Target, a bacterial RidA family protein: MTERINISSGSPYEATVGYSRAVKVGSQVFVAGTTAPGVDAEEQAREIFERIGAGLEQAGASLSDVVRTRVFLVDIERDFDAVGAVHGEVFGEIRPACAFIGTAGLVAKDLLLEVEVDAIISE

Starting design, a 92-residue minibinder: SVKFEKDFKSKKEGKKAEKAFRAFLNKNKIPPGIIVLSRKTARFIYFPSKRNSKKEFQKVAKYLAKLGFSLYEKKNGKWYLIRKNGKAYKFR

Folding the sequences together gives this model.
Amino acid sequence: MTERINISSGSPYEATVGYSRAVKVGSQVFVAGTTAPGVDAEEQAREIFERIGAGLEQAGASLSDVVRTRVFLVDIERDFDAVGAVHGEVFGEIRPACAFIGTAGLVAKDLLLEVEVDAIISE
Amino acid sequence: SVKFEKDFKSKKEGKKAEKAFRAFLNKNKIPPGIIVLSRKTARFIYFPSKRNSKKEFQKVAKYLAKLGFSLYEKKNGKWYLIRKNGKAYKFR
């Protein structure tokens, strides 16, 4: 039987909305969409990947285990180059399957992007 | 922005260094930043947290210099080597 573990960040929104920081199913780890503060998309992206890395560590994984990224941008025409560059810095040698998607908005007006990742822990 | 890099002899040695570095960061209560170890090579890349104080950055730089990491600074979209093994490096 494949075991499932729900990993919490301690946020009160988890109980209210019904979500987990990350979900581990066997060797697979699904990290919830992550946002972060920052004055621009580059700064938000760097802080996001720091937070995603921490979430993966709670699951016994690391950024090196990431096989899929999805990047949701409020203004993809404006911010793709900056966020894509940060993504390339972090994942340039990992090279996950990736999507950059324009979105109408996020939960707060100052948020410029949100990122979710899937990882597979290898031996 | 800055990054530290080192090519380890093996993935095993890189993973060992990562574990030790995370323990160092936790012990010193330093925000972790972004730690990347390549899957196919043993290249270790570290981006310090933007939230680091000057003192925290100096501790991290000293630790990584002892392990042979190179320090790079990004200027105009390109990375330039500025320290090798903790010593200043002129223009790369």
């Amino acid at each position: 039987m494949t075991e499932r573990i729900n990993i919490s960040s301690g946020s009160p929104y988890e109980a209210t909305v019904g979500y987990s920081r990350a979900v581990k199913v066997g060797s697979q780890v699904f990290v919830a969409g992550t946002t972060a503060p920052g004055v621009d998309a580059e700064e938000q992206a760097r802080e996001i990947f720091e937070r995603i890395g921490a979430g993966l560590e709670q699951a016994g994984a690391s950024l090196s285990d990431v096989v899929r990224t999805r990047v949701f941008l409020v203004d993809i025409e404006r911010d793709f180059d900056a966020v894509g560059a940060v993504h390339g810095e972090v994942f340039g040698e990992i090279r996950p399957a990736c999507a950059f998607i324009g979105t109408a908005g996020l939960v707060a007006k100052d948020l410029l992007l949100e990122v979710e990742v899937d990882a597979i822990i290898s031996e | 922005s800055v990054k530290f890099e080192k090519d380890f002899k093996s993935k095993k040695e890189g993973k060992k260094a990562e574990k030790a570095f995370r323990a160092f960061l936790n012990k010193n209560k330093i925000p972790p930043g972004i730690i990347v170890l390549s899957r196919k090579t043993a290249r270790f890349i570290y981006f310090p947290s933007k939230r680091n104080s000057k003192k925290e950055f100096q501790k991290v730089a000293k630790y990584l210099a002892k392990l042979g990491f190179s320090l790079y600074e990004k200027k105009n979209g390109k990375w330039y080597l500025i320290r090798k093994n903790g010593k200043a490096y002129k223009f790369r």

The site on the target is mostly helical and rich in acid: Glu43, Glu47, Glu50, Glu57, Asp65, Glu89 and Glu93 lie around Arg46 and the hydrophobic Phe49, Leu63, Val90 and Ile94. The binder meets it mainly through its second and third strands and nearby loops. Every structure and every effect on binding here comes from computational prediction, not measurement. Mutations are always in the binder, and each candidate is made from the running best and compared with it.

The first candidate is p.Ile35Leu + p.Arg39Lys + p.Lys74Tyr. Ile35 grazes target Leu63, Arg39 rests on target Ser64, and Lys74 forms a salt bridge with target Glu89 near target Arg46. It is expected to be a much weaker binder. Leu35 changes little and Lys39 adds bonds to target Asp65 and Ser122, but Tyr74 has no lasting contact, making the lost bridge a likely cost.

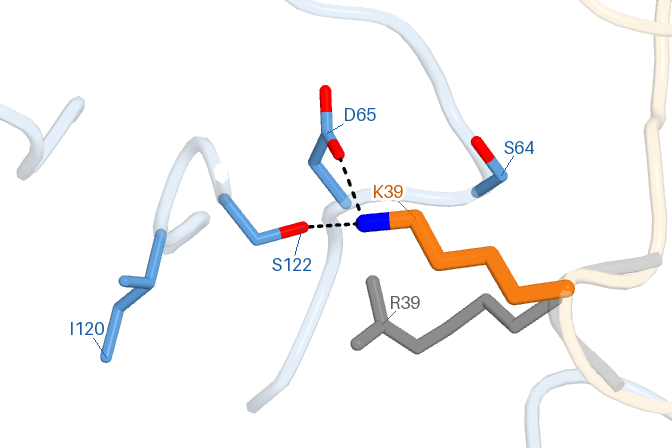
p.Arg39Lys beside target Ser64, Asp65 and Ser122, with the old side chain gray, the new one orange and target residues blue. Throughout, dashed lines are the polar contacts of just the one model drawn; the text goes by what most predictions agree on, which may be fewer bonds.

In p.Gly33Ala + p.Lys50Ser, Gly33 starts with a backbone hydrogen bond to target Glu50, and Lys50 with a salt bridge to target Glu43. A much weaker binder is expected. Both links disappear: Ala33 merely leans on Glu50, and Ser50 hardly reaches the target. The backbone may need glycine to make its bond.

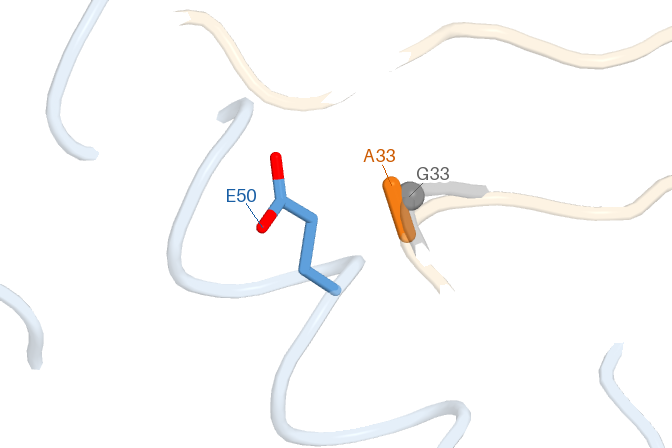
p.Gly33Ala with target Glu50.

Next is p.Arg22Lys + p.Ser38Ala + p.Ile45Lys. Arg22 pairs with target Glu57, Ser38 hydrogen-bonds to target Glu93, and Ile45 has no regular partner. This is expected to be a stronger binder and becomes the running best. Lys22 keeps the bridge, Ala38 still sits against Glu93, and Lys45 bonds to the backbone of target Glu89. Binder Val36 also reaches target Leu63. An added lysine plausibly suits this acidic surface, though no mutation is tested alone.

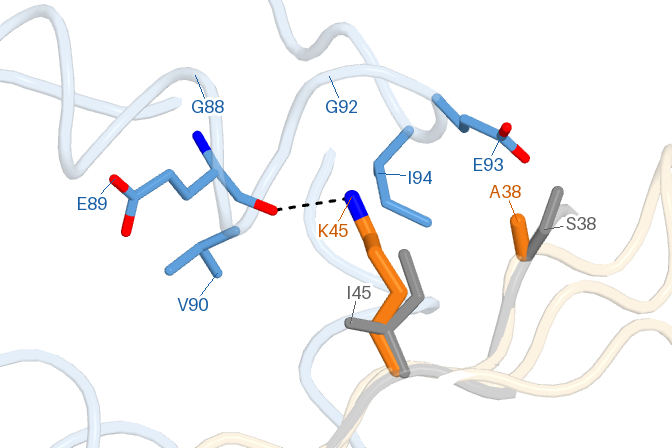
p.Ser38Ala and p.Ile45Lys with target Glu89, Val90, Glu93 and Ile94.

The pair p.Lys22Glu + p.Lys74Glu replaces the lysines bridging to target Glu57 and Glu89. The result is expected to be a much weaker binder. Glu22 now faces a like charge in Glu57, and Glu74 loses contact. Reversing both charges probably costs more than a new bond from binder Asn26 to Glu57 returns.

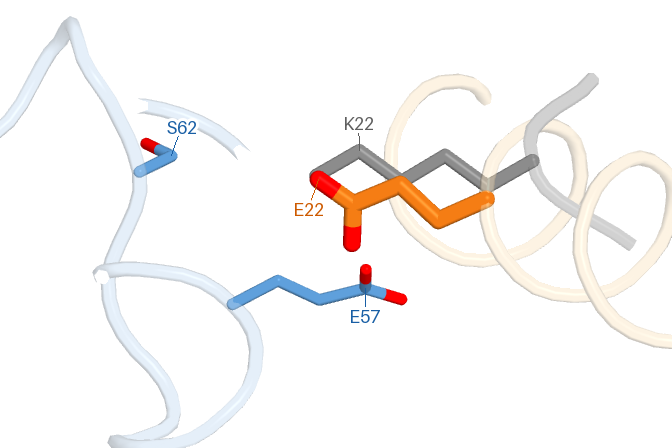
p.Lys22Glu with target Glu57 and Ser62.

With p.Leu37Asn + p.Arg39Lys + p.Arg51Glu, the contacts at stake are Leu37's backbone bond to target Ser64, Arg39's contacts with target Ser64 and Asp65, and Arg51's bridges to target Glu47 and Glu50. The candidate is expected to be a weaker binder. Lys39 retains the Asp65 bridge, but Asn37 drops the backbone bond and Glu51 sits near Glu47, where repulsion is likely.

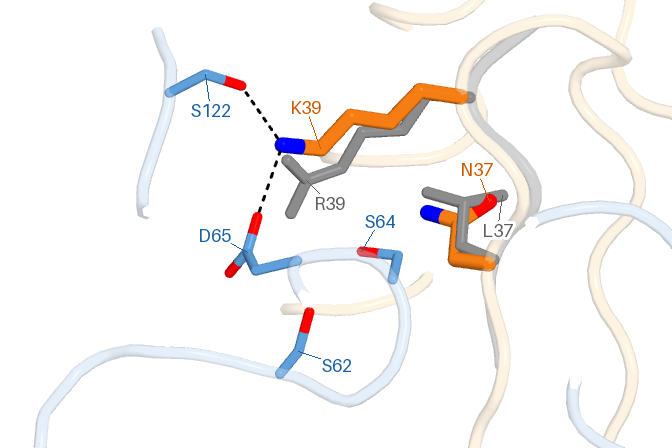
p.Arg39Lys and p.Leu37Asn with target Ser62, Ser64, Asp65 and Ser122.

In p.Ser1Ala + p.Lys74Phe + p.Trp79Arg, Ser1 only brushes target Glu42 and Arg46, while Lys74 and Trp79 both engage target Glu89. Expect a weaker binder. Ala1 settles against Arg46, but neither Phe74 nor Arg79 holds Glu89, which likely outweighs that gain.

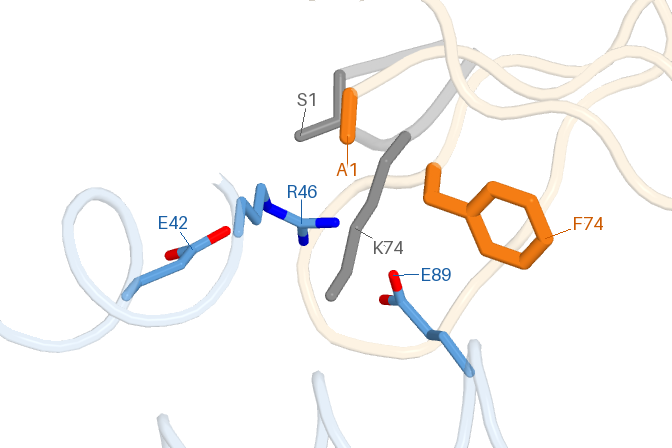
p.Lys74Phe and p.Ser1Ala with target Glu42, Arg46 and Glu89.

The candidate p.Lys50Leu + p.Lys54Asp changes the loop lysine paired with target Glu43 and a helix lysine with no stable target contact. It is expected to be a stronger binder, and both mutations join the running best. Leu50 lies against target Glu43 and Arg46, while Asp54 stays out of contact. Packing on the carbon portions of those side chains may be worth more than an exposed salt bridge, though Asp54 could contribute indirectly.

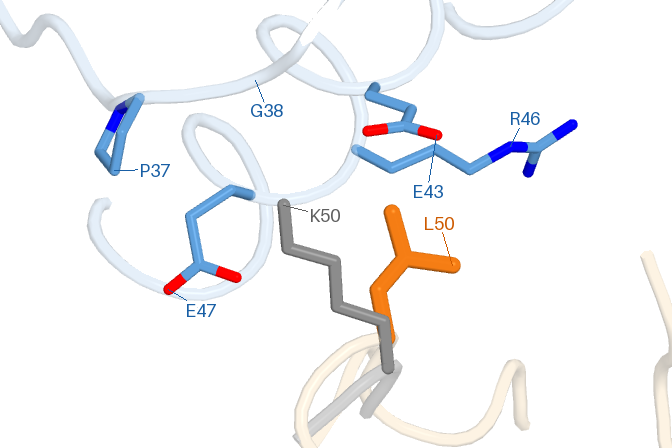
p.Lys50Leu with target Glu43, Arg46 and Glu47.

For p.Glu18Tyr + p.Ile35Pro, the old residues just skim target Ser62 and Leu63, respectively. An equally strong binder is expected, roughly, so the running best stays. Tyr18 hydrogen-bonds to target Glu57, while binder Val36 leaves target Leu63 and Val90. Gain and loss may cancel.

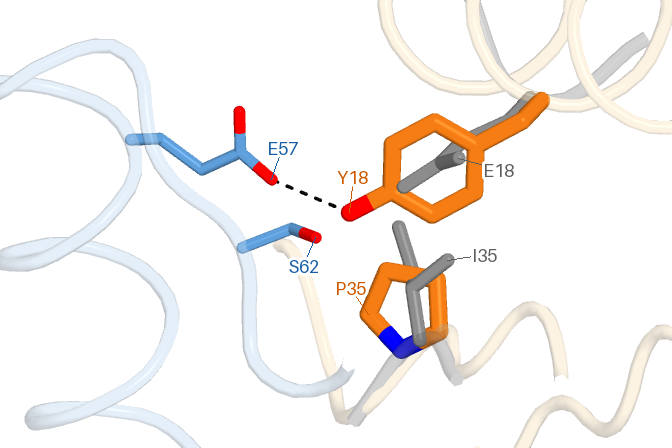
p.Glu18Tyr and p.Ile35Pro with target Glu57 and Ser62.

Then comes p.Lys22Gln + p.Pro32Trp + p.Ser49Tyr. Lys22 bridges to target Glu57, Pro32 rests on target Glu50, and Ser49 hydrogen-bonds to that same glutamate. This is expected to be a much weaker binder. The complex cannot be placed reliably, so new contacts are unknown. Crowding around Glu50 and the missing charge are both possible causes.

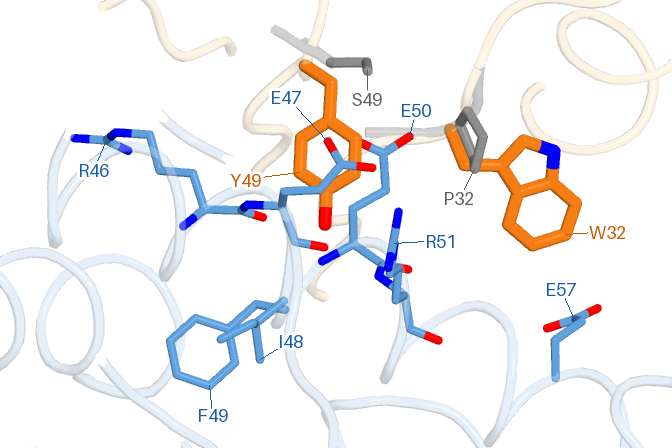
p.Pro32Trp and p.Ser49Tyr, laid onto the earlier design's pose, with target Arg46, Glu47, Phe49 and Glu50.

In p.Glu18Tyr + p.Ala42Asn, Glu18 is in faint contact with target Ser62 and Ala42 has no consistent partner. The candidate is expected to be a comparable binder and is not kept. Tyr18 again bonds to target Glu57, Asn42 finds nothing, and binder Val36 again leaves target Val90. The extra bond brings no evident net benefit.

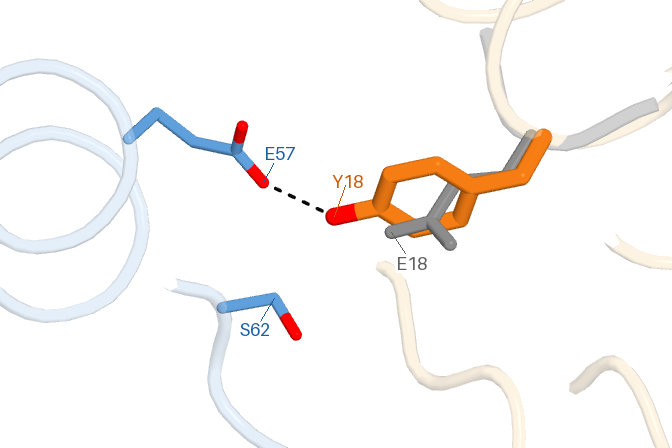
p.Glu18Tyr with target Glu57 and Ser62.

The set p.Lys11Ile + p.Leu37Gln + p.Leu50Lys alters a light touch on target Glu123, the residue whose backbone bonds to target Ser64, and the packing on target Glu43 and Arg46. A weaker binder is expected. Ile11 loses contact, Gln37 preserves the backbone bond, and Lys50 regains the Glu43 bridge at the expense of the packing. This supports leucine at 50, although contacts around target Glu93 also shift.

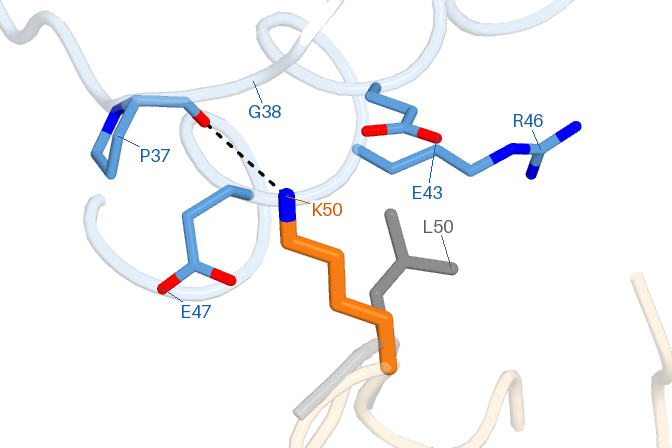
p.Leu50Lys with target Glu43, Arg46 and Glu47.

With p.Pro32Leu + p.Arg51Met, the starting contacts are Pro32 on target Glu50 and Arg51's bridges to target Glu47 and Glu50. It is expected to be a weaker binder. Leu32 moves to target Ala54, and Met51 scarcely meets Glu47. As with Glu51, the loss of positive charge is a likely factor.

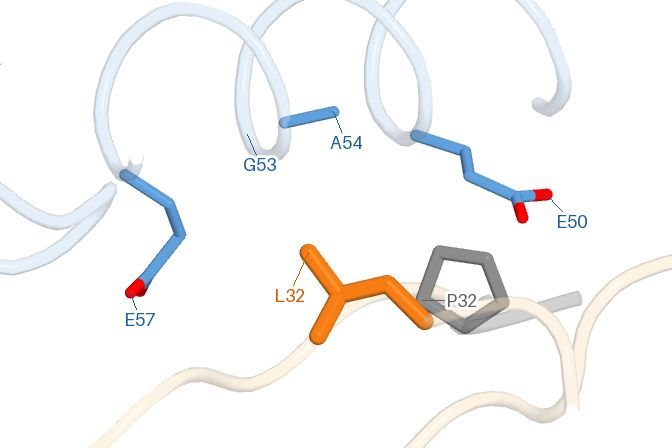
p.Pro32Leu with target Glu50, Gly53, Ala54 and Glu57.

In p.Gly33Tyr + p.Arg43Asn + p.Leu50Arg, Gly33 bonds to target Glu50, Arg43 bridges to target Glu93, and Leu50 covers target Glu43 and Arg46. The combination is expected to be a much weaker binder. Tyr33 loses the backbone bond, Asn43 touches Glu93 without a bridge, and Arg50 makes no lasting contact. Binder Lys45 also releases target Glu89. Any of these losses could matter.

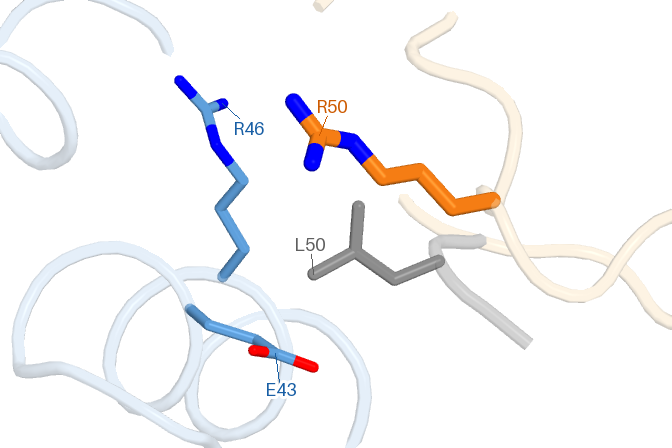
p.Leu50Arg with target Glu43 and Arg46.

Next, p.Lys22Arg + p.Leu37Ile + p.Ser49Arg changes the partners of target Glu57, Ser64 and Glu50, in that order. A much weaker binder is expected. Arg22 and Ile37 preserve the old contacts, and Arg49 bridges to target Glu47 and Glu50, while binder Arg51 gives up Glu50 and gains target Glu43. The neighboring arginines may compete, but the contacts do not explain so large a drop.

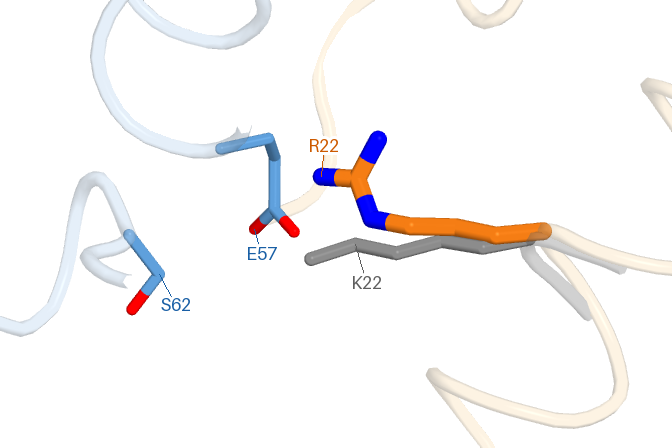
p.Lys22Arg with target Glu57 and Ser62.

The pair p.Glu18Leu + p.Lys74Gln replaces a marginal contact with target Ser62 and the lysine bridging to target Glu89 beside target Arg46. This candidate is expected to be a much weaker binder. Leu18 has no partner, and Gln74 hydrogen-bonds to both Arg46 and Glu89. Neutral bonds seem a poor substitute for the bridge, even with the like charge removed, though binder Val36 and Thr41 also lose contacts.

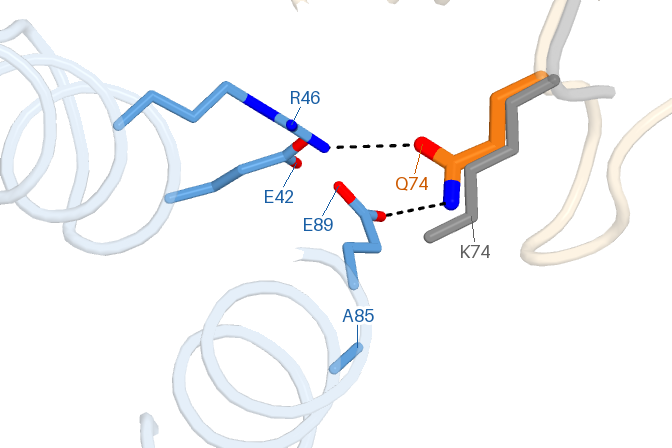
p.Lys74Gln with target Glu42, Arg46, Ala85 and Glu89.

In p.Ala38Glu + p.Trp79Phe, Ala38 lies against target Glu93 and Trp79 against target Glu89. It is expected to be about as strong a binder, and the running best stands. Phe79 maintains the aromatic packing. Glu38 brings a like charge to Glu93 and binder Thr41 loses its bond there, perhaps offset by new bonds from binder Arg39 to target Ser64 and binder Lys40 to Glu93.

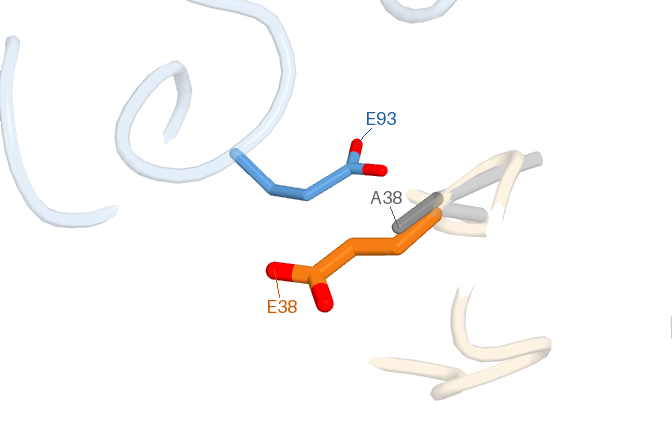
p.Ala38Glu with target Glu93.

For p.Ile34Pro + p.Leu37Ile, Ile34 nestles among target Arg46, Phe49, Glu50 and Val90, and Leu37 bonds through its backbone to target Ser64. Expect a much weaker binder. No dependable arrangement of the complex emerges. Proline probably removes central packing and distorts the strand, but Ile37 also appeared in an earlier large drop and cannot be cleared.

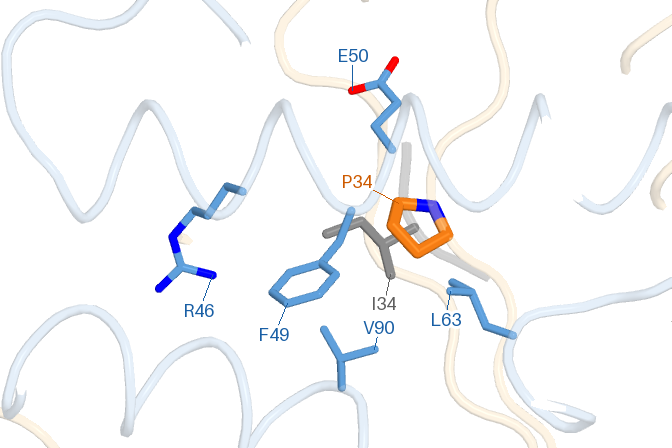
p.Ile34Pro with target Arg46, Phe49, Glu50, Leu63 and Val90.

The candidate p.Ile35Asn + p.Lys45Ile changes a residue grazing target Leu63 and the lysine bonded to the backbone of target Glu89. It is expected to be a much weaker binder, with a placement too uncertain to assign contacts. Ile45 cannot supply the side-chain hydrogen bond, but the starting design had it too, so polar Asn35 may also unsettle the strand.

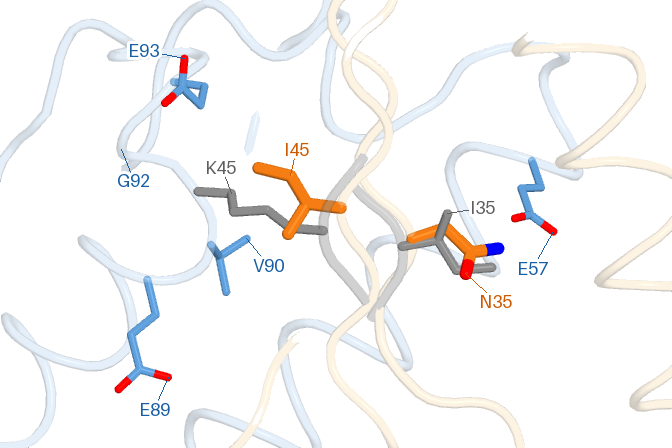
p.Lys45Ile and p.Ile35Asn with target Glu57, Glu89, Val90 and Glu93.

The overall best carries p.Arg22Lys + p.Ser38Ala + p.Ile45Lys + p.Lys50Leu + p.Lys54Asp. It has a confidently modelled interface and is expected to be a much stronger binder than the starting design.

Final design: SVKFEKDFKSKKEGKKAEKAFKAFLNKNKIPPGIIVLARKTARFKYFPSLRNSDKEFQKVAKYLAKLGFSLYEKKNGKWYLIRKNGKAYKFR

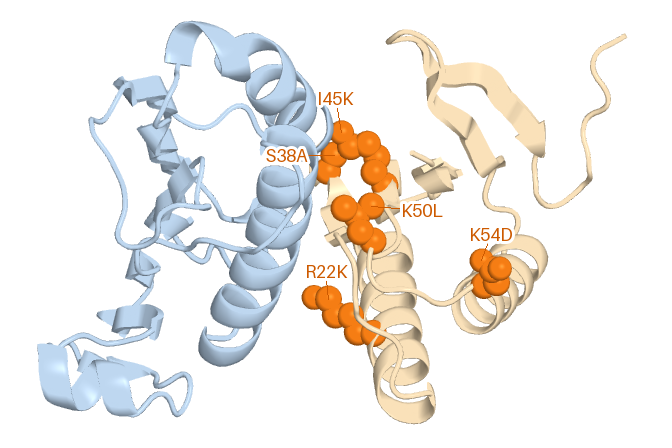
The whole final complex, with the target pale blue, the binder pale orange and side chains that differ from the start as orange spheres.

For this target, the predictions favor a hydrophobic strand surrounded by well-placed positive charges, though the evidence comes from grouped mutations. Binder Ile34 and Val36 cover target Phe49, Leu63, Val90 and Ile94, flanked by backbone bonds from Gly33 to target Glu50 and Leu37 to target Ser64. Around them, binder Lys22, Arg39, Arg43, Arg51 and Lys74 pair with target Glu57, Asp65, Glu93, Glu47/Glu50 and Glu89, respectively. Binder Lys45 and an aromatic ring at 79 further hold Glu89. Binder position 50 does best with leucine against target Glu43 and Arg46, so an acidic neighbor does not always call for a base. Binder positions 18 and 38 appear more tolerant. The predictions argue against removing the positive charge at 22, 51 or 74, replacing Gly33, putting proline at 34, and enlarging Pro32 or Ser49 beside target Glu50.